Mutating a nanobody against a Sutterella wadsworthensis phage tail assembly protein

Target, the phage tail assembly protein: MKYELKHPIEHAGEKISELDLKEPTTKMCKQLGMPYTVDLDGMPHLNTAVCAAYISKLAGLPPSIIEILALKDFNVLCWMVMGFFGEGAE

Starting nanobody, numbered sequentially along the chain: EVQLQASGGGFVQPGGSLRLSCAASGYFLRRFGMGWFRQAPGKEREFVSAIGRRRGGRTYYADSVKGRFTISRDNSKNTVYLQMNSLRAEDTATYYCAPYFLFGGRFIPIPYGYWGQGTQVTVSS

A model of the two together, with the target as the first chain:
């Protein structure tokens, strides 16, 4: 699943303007956990630390790229990660 | 920042019809299905209808609107429509469109920065 960054970043001397998030695996989920918590009313909430780990692994980029992402791009990517774990509107 | 524009509201008599449109922008919105939500004064926002992101995607309706409302999608225009027939006074609300995901059988609108002011629908004699 591809996402064009609103604010391109630079990594290893190259400009990155797009991330391609691969689909998470069950093994990945066992290692990283769910990218959300569930409140007392059963509503899911982003877990941004876990979302960041998924973004790194699914894009194939080191964790340090999370710190240079624009906040609005990071927010969209967190919701894209969350979307892999919902039933999805297929 | 508003990336969704809901339009087509207005004043209508009971039994009347309106068609709402939601123009979406951004690559992100093609990853999710689209839904209609409404909020009447003094009430919490409630789910109205939803459609999946794929061609031929499933449609969903709240019980209160089944048989009266029809959701549709034109992927070439990135636009979702809500045809509202047989309107009733209880349908009076501000209508919003938003991307959603299903969680535990619930339609969770994706919050944060995507919703506009909505479009007012008023059903009154």
């Amino acid at each position: 699943m591809k996402y064009e960054l609103k604010h391109p970043i630079e990594h290893a001397g190259e400009k990155i303007s797009e991330l391609d998030l691969k689909e998470p695996t069950t093994k990945m989920c066992k290692q990283l956990g769910m990218p959300y918590t569930v409140d007392l009313d059963g509503m899911p909430h982003l877990n941004t630390a876990v979302c960041a780990a998924y973004i790194s692994k699914l894009a194939g980029l080191p964790p340090s790229i999370i710190e240079i992402l624009a906040l609005k791009d990071f927010n969209v990517l967190c919701w894209m990660v969350m979307g892999f774990f919902g039933e999805g509107a297929e | 920042e508003v990336q969704l524009q809901a339009s087509g509201g207005g004043f209508v008599q009971p039994g009347g019809s309106l068609r709402l449109s939601c123009a979406a922008s951004g690559y992100f919105l093609r990853r999710f299905g689209m839904g209609w939500f409404r909020q009447a004064p003094g009430k919490e926002r409630e789910f109205v209808s939803a459609i999946g992101r794929r061609r031929g995607g499933r449609t969903y309706y709240a019980d209160s609107v089944k048989g009266r409302f029809t959701i549709s999608r034109d992927n070439s225009k990135n636009t979702v429509y809500l045809q509202m027939n047989s309107l009733r006074a209880e349908d009076t609300a501000t209508y919003y469109c938003a991307p959603y995901f299903l969680f535990g059988g619930r339609f969770i609108p994706i919050p944060y920065g995507y919703w506009g002011q909505g479009t007012q629908v008023t059903v009154s004699s």

All structures and binding effects here came from computational prediction, not from experiments.

1. The first mutant had proline in place of Ile110 and threonine in place of Pro111, both in CDR3, where the starting design had no reliable pose to show contacts. Predicted affinity increased, making this the working design. Pro110 lay against the target's Trp79 and Thr111 hydrogen-bonded to its Asn75. Together they may have settled the loop against that helix.

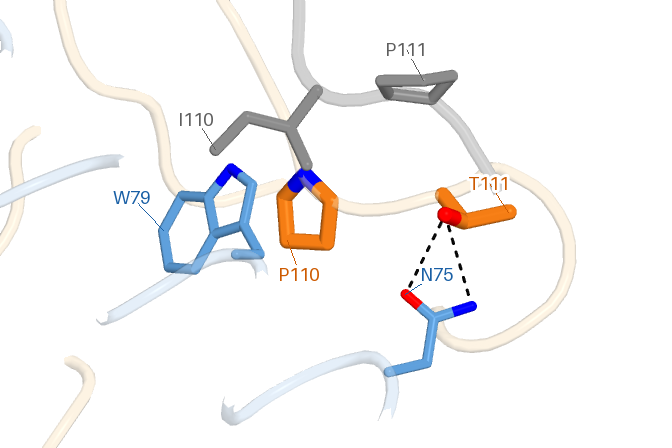
Pro110 and Thr111 by target Asn75 and Trp79, with old side chains gray, new ones orange and target residues blue. Dashes in these pictures mark polar contacts in a single prediction; the text counts only contacts that most of the models share.

2. CDR1 took tyrosine in place of Arg31 and arginine in place of Phe32, which had both touched target Met1, with Phe32 also reaching Trp79. CDR2 took lysines in place of Arg53, hydrogen-bonded to the target's Ala89 backbone, and Arg54, which grazed its Glu90. Predicted affinity decreased sharply. No dependable pose remained, perhaps partly because a charge at 32 suited that greasy surface poorly.

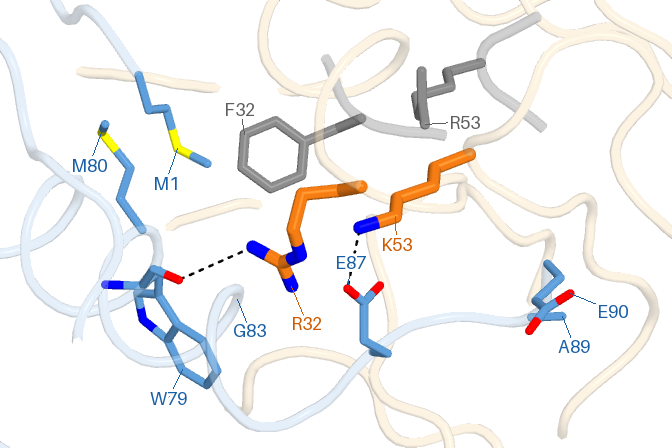
Arg32 and Lys53 with target Met1, Trp79, Ala89 and Glu90.

3. Isoleucines went in place of CDR3's Leu102, which had packed and paired backbones with target Glu87, and Phe103, which had covered target Tyr36, Val38 and Pro44. The result was a decrease in predicted affinity. The pose became uncertain; adjacent beta-branched residues may have hindered the backbone pairing.

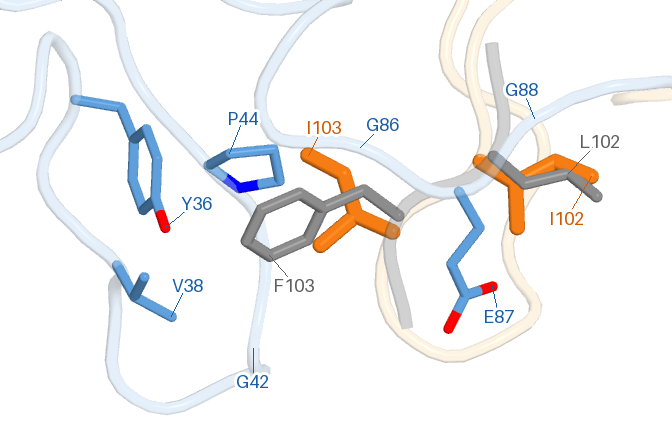
Ile102 and Ile103 overlaid on the earlier pose, near target Tyr36, Pro44 and Glu87.

4. Isoleucine in place of Phe103 returned, now with isoleucine in place of CDR1's Phe28, which had rested on target Tyr3 and Val76. Predicted affinity decreased. Ile28 made no lasting contact, Ile103 kept Tyr36 and Pro44 but lost Val38, and binder Ile108 left target Met43. The smaller side chains probably left surface uncovered, with nothing to compensate.

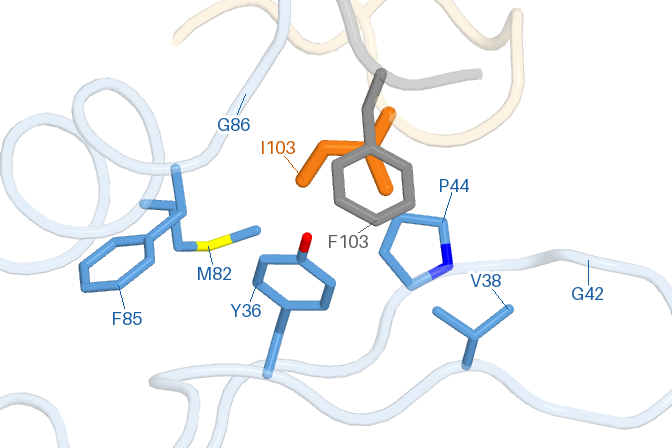
Ile103 among target Tyr36, Val38 and Pro44.

5. This mutant carried alanine in place of Phe28, the partner of target Tyr3 and Val76, and histidine in place of Arg54, at the edge of target Glu90. A large decrease in predicted affinity followed. The binder could not be placed reliably. Lost contacts at 28 seemed an incomplete explanation, since mutant 4 had kept a pose without them.

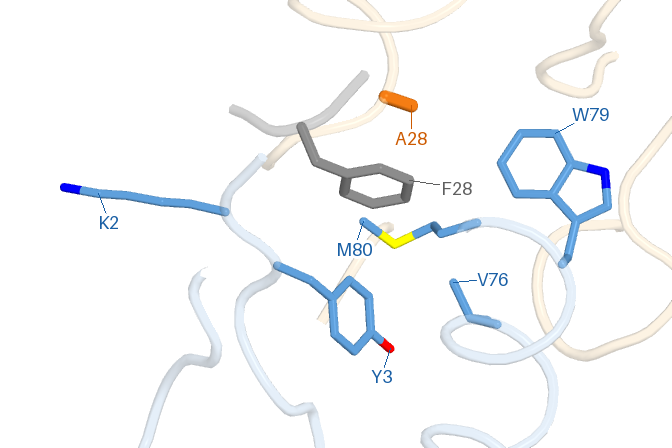
Ala28 overlaid on the earlier pose, near target Tyr3 and Val76.

6. Tyrosine went in place of Phe28, asparagine in place of Leu102 and valine in place of Pro109. The originals had met the target at Tyr3 and Val76, at Glu87, and through a backbone hydrogen bond to Trp79, respectively. Predicted affinity decreased steeply. With no trustworthy pose the cause was unclear, though polar asparagine may have packed less well than leucine.

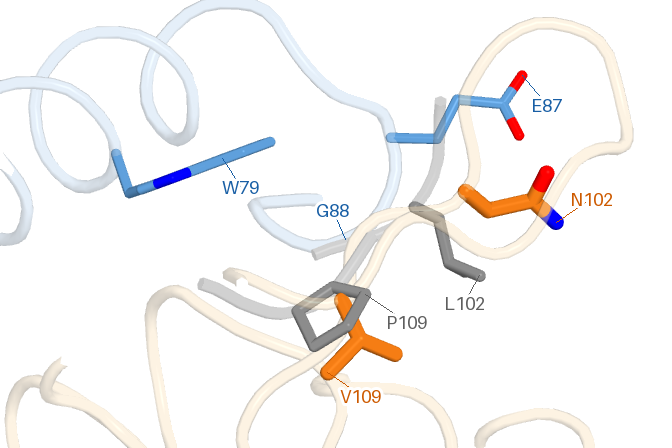
Asn102 and Val109 with target Trp79, Glu87 and Gly88.

7. CDR3 received valine in place of Phe101, isoleucines in place of Phe103 and Pro109, and tyrosine in place of Arg106. On the target, Phe101 had covered Trp79, Met82 and Gly83, Phe103 the Tyr36 patch, and Pro109 had bonded to Trp79. Arg106 had touched Met43 and bonded to the Asp41 backbone. Predicted affinity decreased greatly. No convincing pose emerged, possibly because so much of the loop's contact surface changed together.

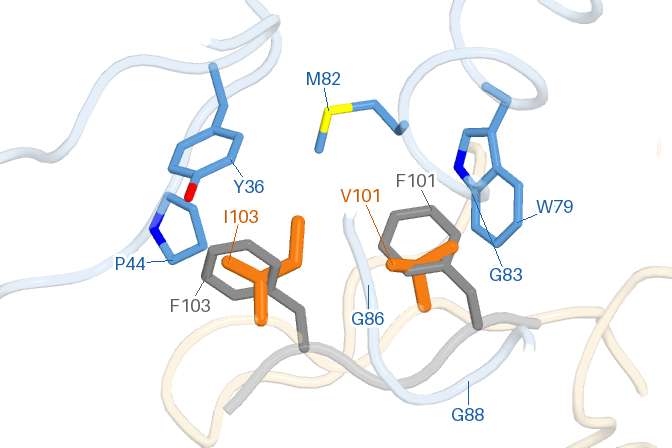
Val101 and Ile103 near target Tyr36, Pro44, Trp79 and Met82.

8. Next came tyrosine in place of Phe28, asparagine in place of Gly52, arginine in place of Pro99 and glutamine in place of Pro109. Phe28 had lain on target Tyr3 and Val76, Gly52 had brushed Glu90, and both prolines had met Trp79. The predicted decrease in affinity was large. The pose was unresolved; swapping both prolines for long polar residues may have loosened CDR3.

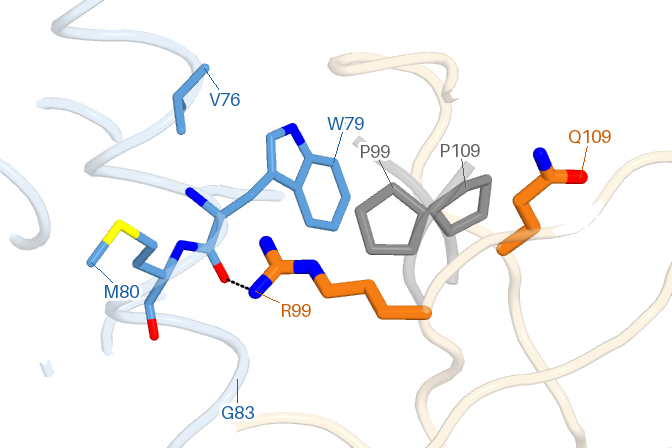
Arg99 and Gln109 around target Val76, Trp79 and Met80.

9. Tyrosine in place of Arg53 and glycine in place of Arg106 changed residues that had bonded to the target backbone at Ala89 and Asp41, respectively. Predicted affinity decreased heavily. No pose was dependable. Losing both positive charges near acidic target residues was one plausible cause.

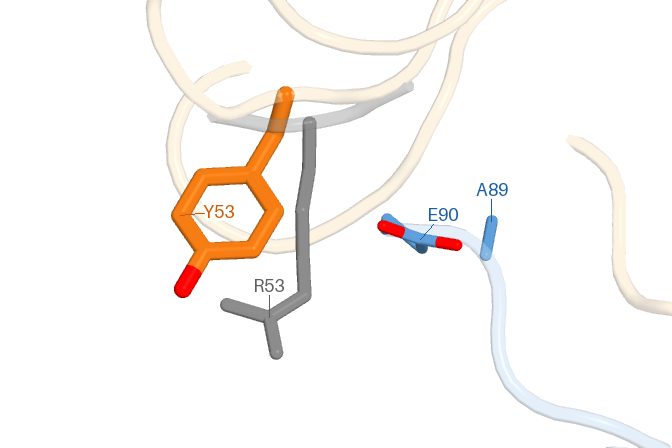
Tyr53 overlaid on the earlier pose, beside target Ala89 and Glu90.

10. The mutations were alanine in place of Arg31, which had touched target Met1, isoleucine in place of Leu102, the partner of target Glu87, and phenylalanine in place of Tyr112, which had no stable contact. Again predicted affinity decreased, by a wide margin. The pose was uncertain, as in mutant 3, casting suspicion on the shared Ile102 without isolating it.

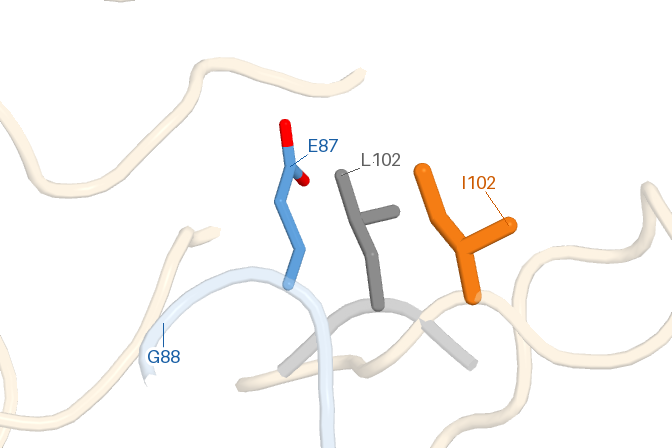
Ile102 beside target Glu87 and Gly88.

11. Glutamate went in place of Arg53, bonded to target Ala89, and tyrosine in place of Phe101, which had lain over target Trp79, Met82 and Gly83. Predicted affinity decreased. Tyr101 kept those contacts, but Glu53 only skimmed Ala89 and binder Ile108 lost target Pro44. Repulsion from the target's acidic tail or an awkward hydroxyl at 101 could have contributed.

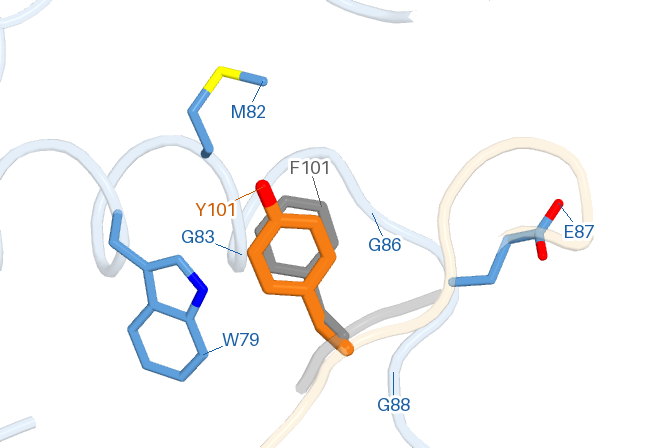
Tyr101 by target Trp79, Met82 and Gly83.

12. Valine in place of Phe101 and isoleucine in place of Phe103, on the target's Trp79 and Tyr36 patches, were joined by leucine in place of Gly104, which had grazed target Glu87. Predicted affinity increased, and this became the working design. Val101 kept Trp79 and Gly83, Ile103 traded Val38 for Met82, and Leu104 took over Val38. Binder Arg106 gained target Pro44, although binder Tyr27, Ile108 and Pro109 lost contacts. Leu104 plausibly filled the gap seen in mutant 4.

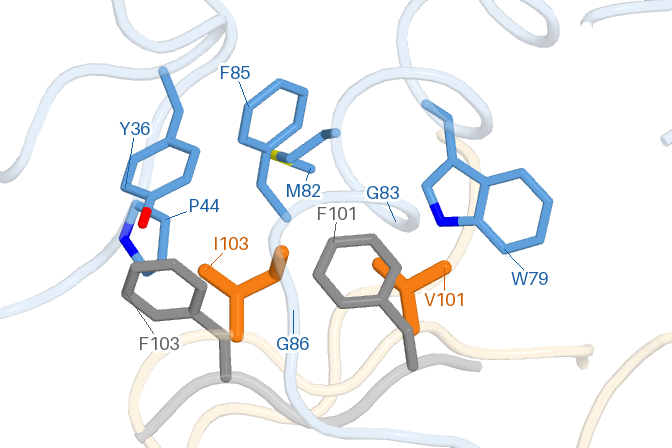
Val101 and Ile103 with target Tyr36, Pro44, Trp79 and Met82.

13. This mutant had proline in place of Arg53, glutamine in place of Tyr100, arginine in place of Gly105 and phenylalanine in place of Tyr114. Arg53 had by now only brushed target Ala89 and Glu90, Tyr100 had grazed Trp79, Gly105 had no steady partner, and Tyr114 had rested on Val76. Predicted affinity decreased sharply. The binder shifted: Pro53 met target Gly88, Phe114 added Trp79, and Arg31 formed a salt bridge with target Glu23. These gains did not explain the result, which may have reflected altered loop shapes.

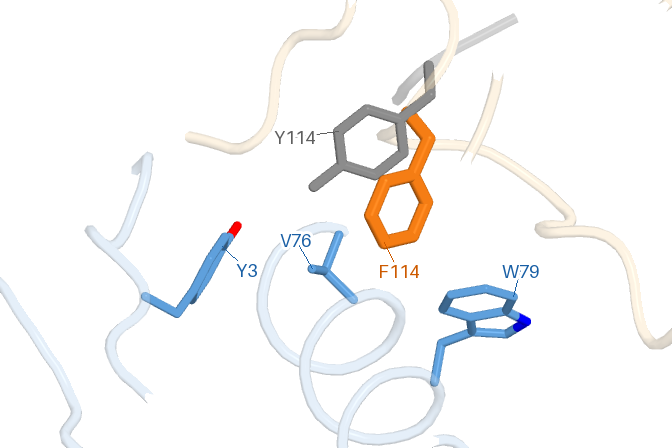
Phe114 near target Tyr3, Val76 and Trp79.

14. Tyrosine went in place of Arg106, leucine in place of Ile108 and phenylalanine in place of Tyr112. The originals had met the target at Asp41, Met43 and Pro44; at Pro44, Met82 and Trp79; and at Asn75, respectively. Affinity was predicted to decrease. Tyr106 kept the backbone bond to Asp41 and Phe112 added Val76 and Trp79, but Leu108 lost Met82 and the backbone bond to Trp79. That loss, or the missing charge at 106, may have outweighed the new packing.

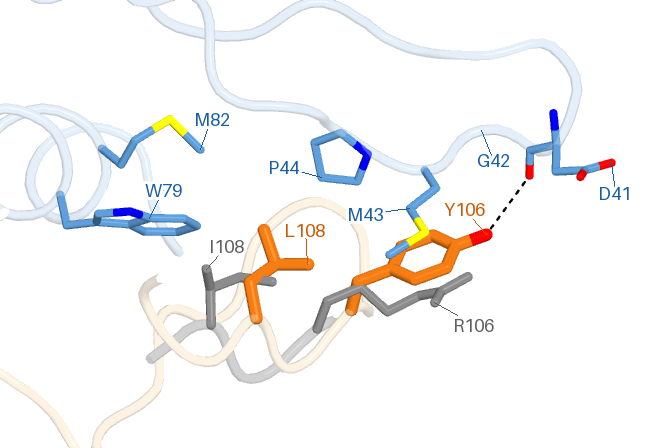
Tyr106 and Leu108 along target Asp41, Met43, Pro44 and Trp79.

15. Valine in place of Tyr100, which had skimmed target Trp79, accompanied phenylalanine in place of Tyr112, which had leaned on target Asn75. Predicted affinity decreased. Val100 had no lasting contact, while Phe112 moved onto Val76 and Trp79. The contacts explained little; Tyr100 may have supported the loop itself.

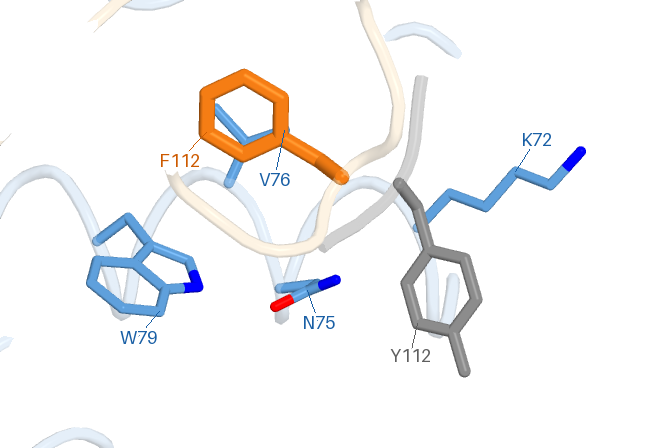
Phe112 near target Asn75, Val76 and Trp79.

16. Glutamine went in place of Arg53, asparagine in place of Val101, glycine in place of Leu102 and lysine in place of Arg106. These had touched the target's tail, Trp79 and Gly83, Glu87, and the Asp41 to Pro44 stretch, respectively. There was a large decrease in predicted affinity. No credible pose survived, plausibly because neighbouring hydrophobic side chains were removed from CDR3.

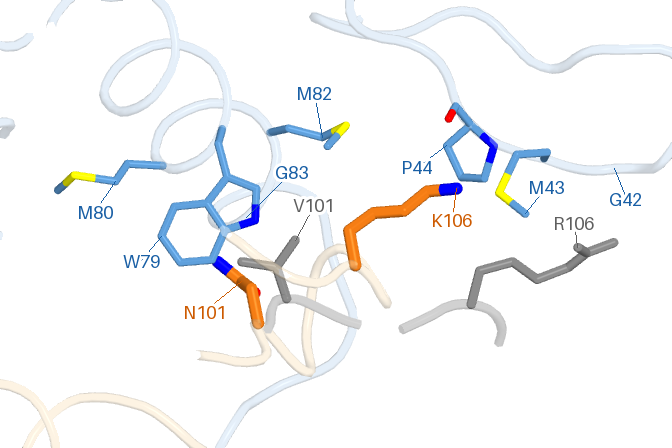
Asn101 and Lys106 overlaid on the earlier pose, near target Met43, Pro44, Trp79 and Gly83.

17. CDR3 took phenylalanine in place of Tyr100, valine in place of Leu102, leucine in place of Ile103 and glycine in place of Leu104. Their target partners had been, respectively, Trp79 (faintly); Glu87; Tyr36, Pro44 and Met82; and Val38. Predicted affinity decreased greatly. Phe100 reached Ala89 and Val102 kept the Glu87 pairing, but Leu103 lost Tyr36 and Gly104 lost Val38. Uncovering that hydrophobic strand surface was a likely cost.

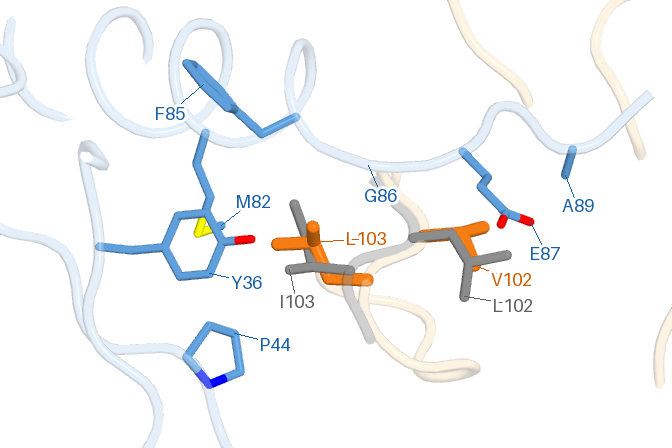
Val102 and Leu103 with target Tyr36, Pro44, Met82 and Glu87.

18. Isoleucines went in place of Phe28, by then without steady contact, and Pro109, which had grazed target Trp79. Alanine went in place of Arg31, at the fringe of target Met1 and Lys2, and phenylalanine in place of Tyr112, on target Asn75. Predicted affinity increased, and the mutations were kept. In a shifted pose, Ala31 packed against Met1 and Met80 and Phe112 against Val76 and Trp79, while the isoleucines made little or no contact. Binder Tyr27 gained target Tyr3 and Val76, and Arg30 bonded to the Lys2 backbone, though Pro99 and Val101 left Trp79 and Phe32 left Met1. CDR1 may have seated more closely, but each substitution had also appeared in a poorer mutant, so context probably mattered.

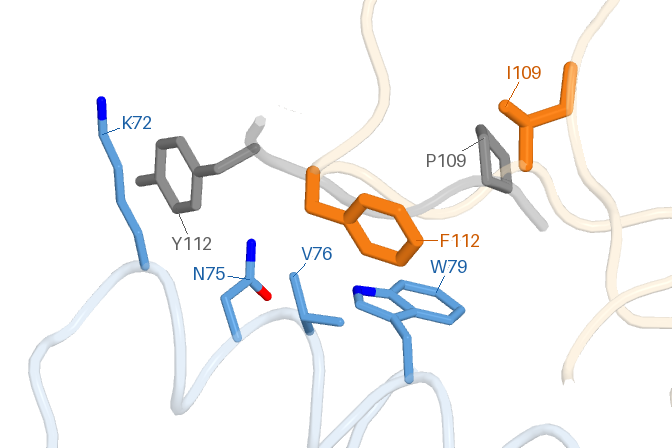
Ile109 and Phe112 near target Asn75, Val76 and Trp79.

Mutant 18 was the best overall, combining the mutations of mutants 1, 12 and 18. Its predicted affinity was far above the start's, with moderate confidence in the modelled interface.

Final design: EVQLQASGGGFVQPGGSLRLSCAASGYILRAFGMGWFRQAPGKEREFVSAIGRRRGGRTYYADSVKGRFTISRDNSKNTVYLQMNSLRAEDTATYYCAPYVLILGRFIIPTFGYWGQGTQVTVSS

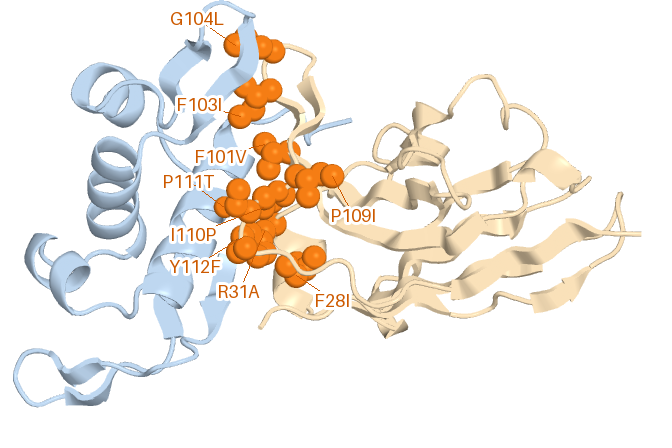
The final complex, target pale blue and binder pale orange, with side chains changed from the start as orange spheres.

The predictions favored hydrophobic cover over two parts of this target. Around its Trp79, Val76 and Met80, that came from aromatic binder residues at 27, 32 and 112, compact Ala31 and Pro110, and Ile108, with Thr111 hydrogen-bonding to Trp79. Across its Tyr36, Val38, Pro44 and Met82, they favored aliphatic Val101, Ile103 and Leu104 as a set. Binder Leu102 paired backbones with target Glu87 and Arg106 bonded to the Asp41 backbone, while binder Glu1 and Arg54 formed salt bridges with target Lys72 and Glu23.

They disfavored charged or polar replacements at binder positions 32, 101 and 102, and shrinking 103 without filling in at 104. Every mutant that replaced Arg53, Tyr100, Leu102 or Arg106 also had lower predicted affinity, so those are sensible to keep, although none was changed alone.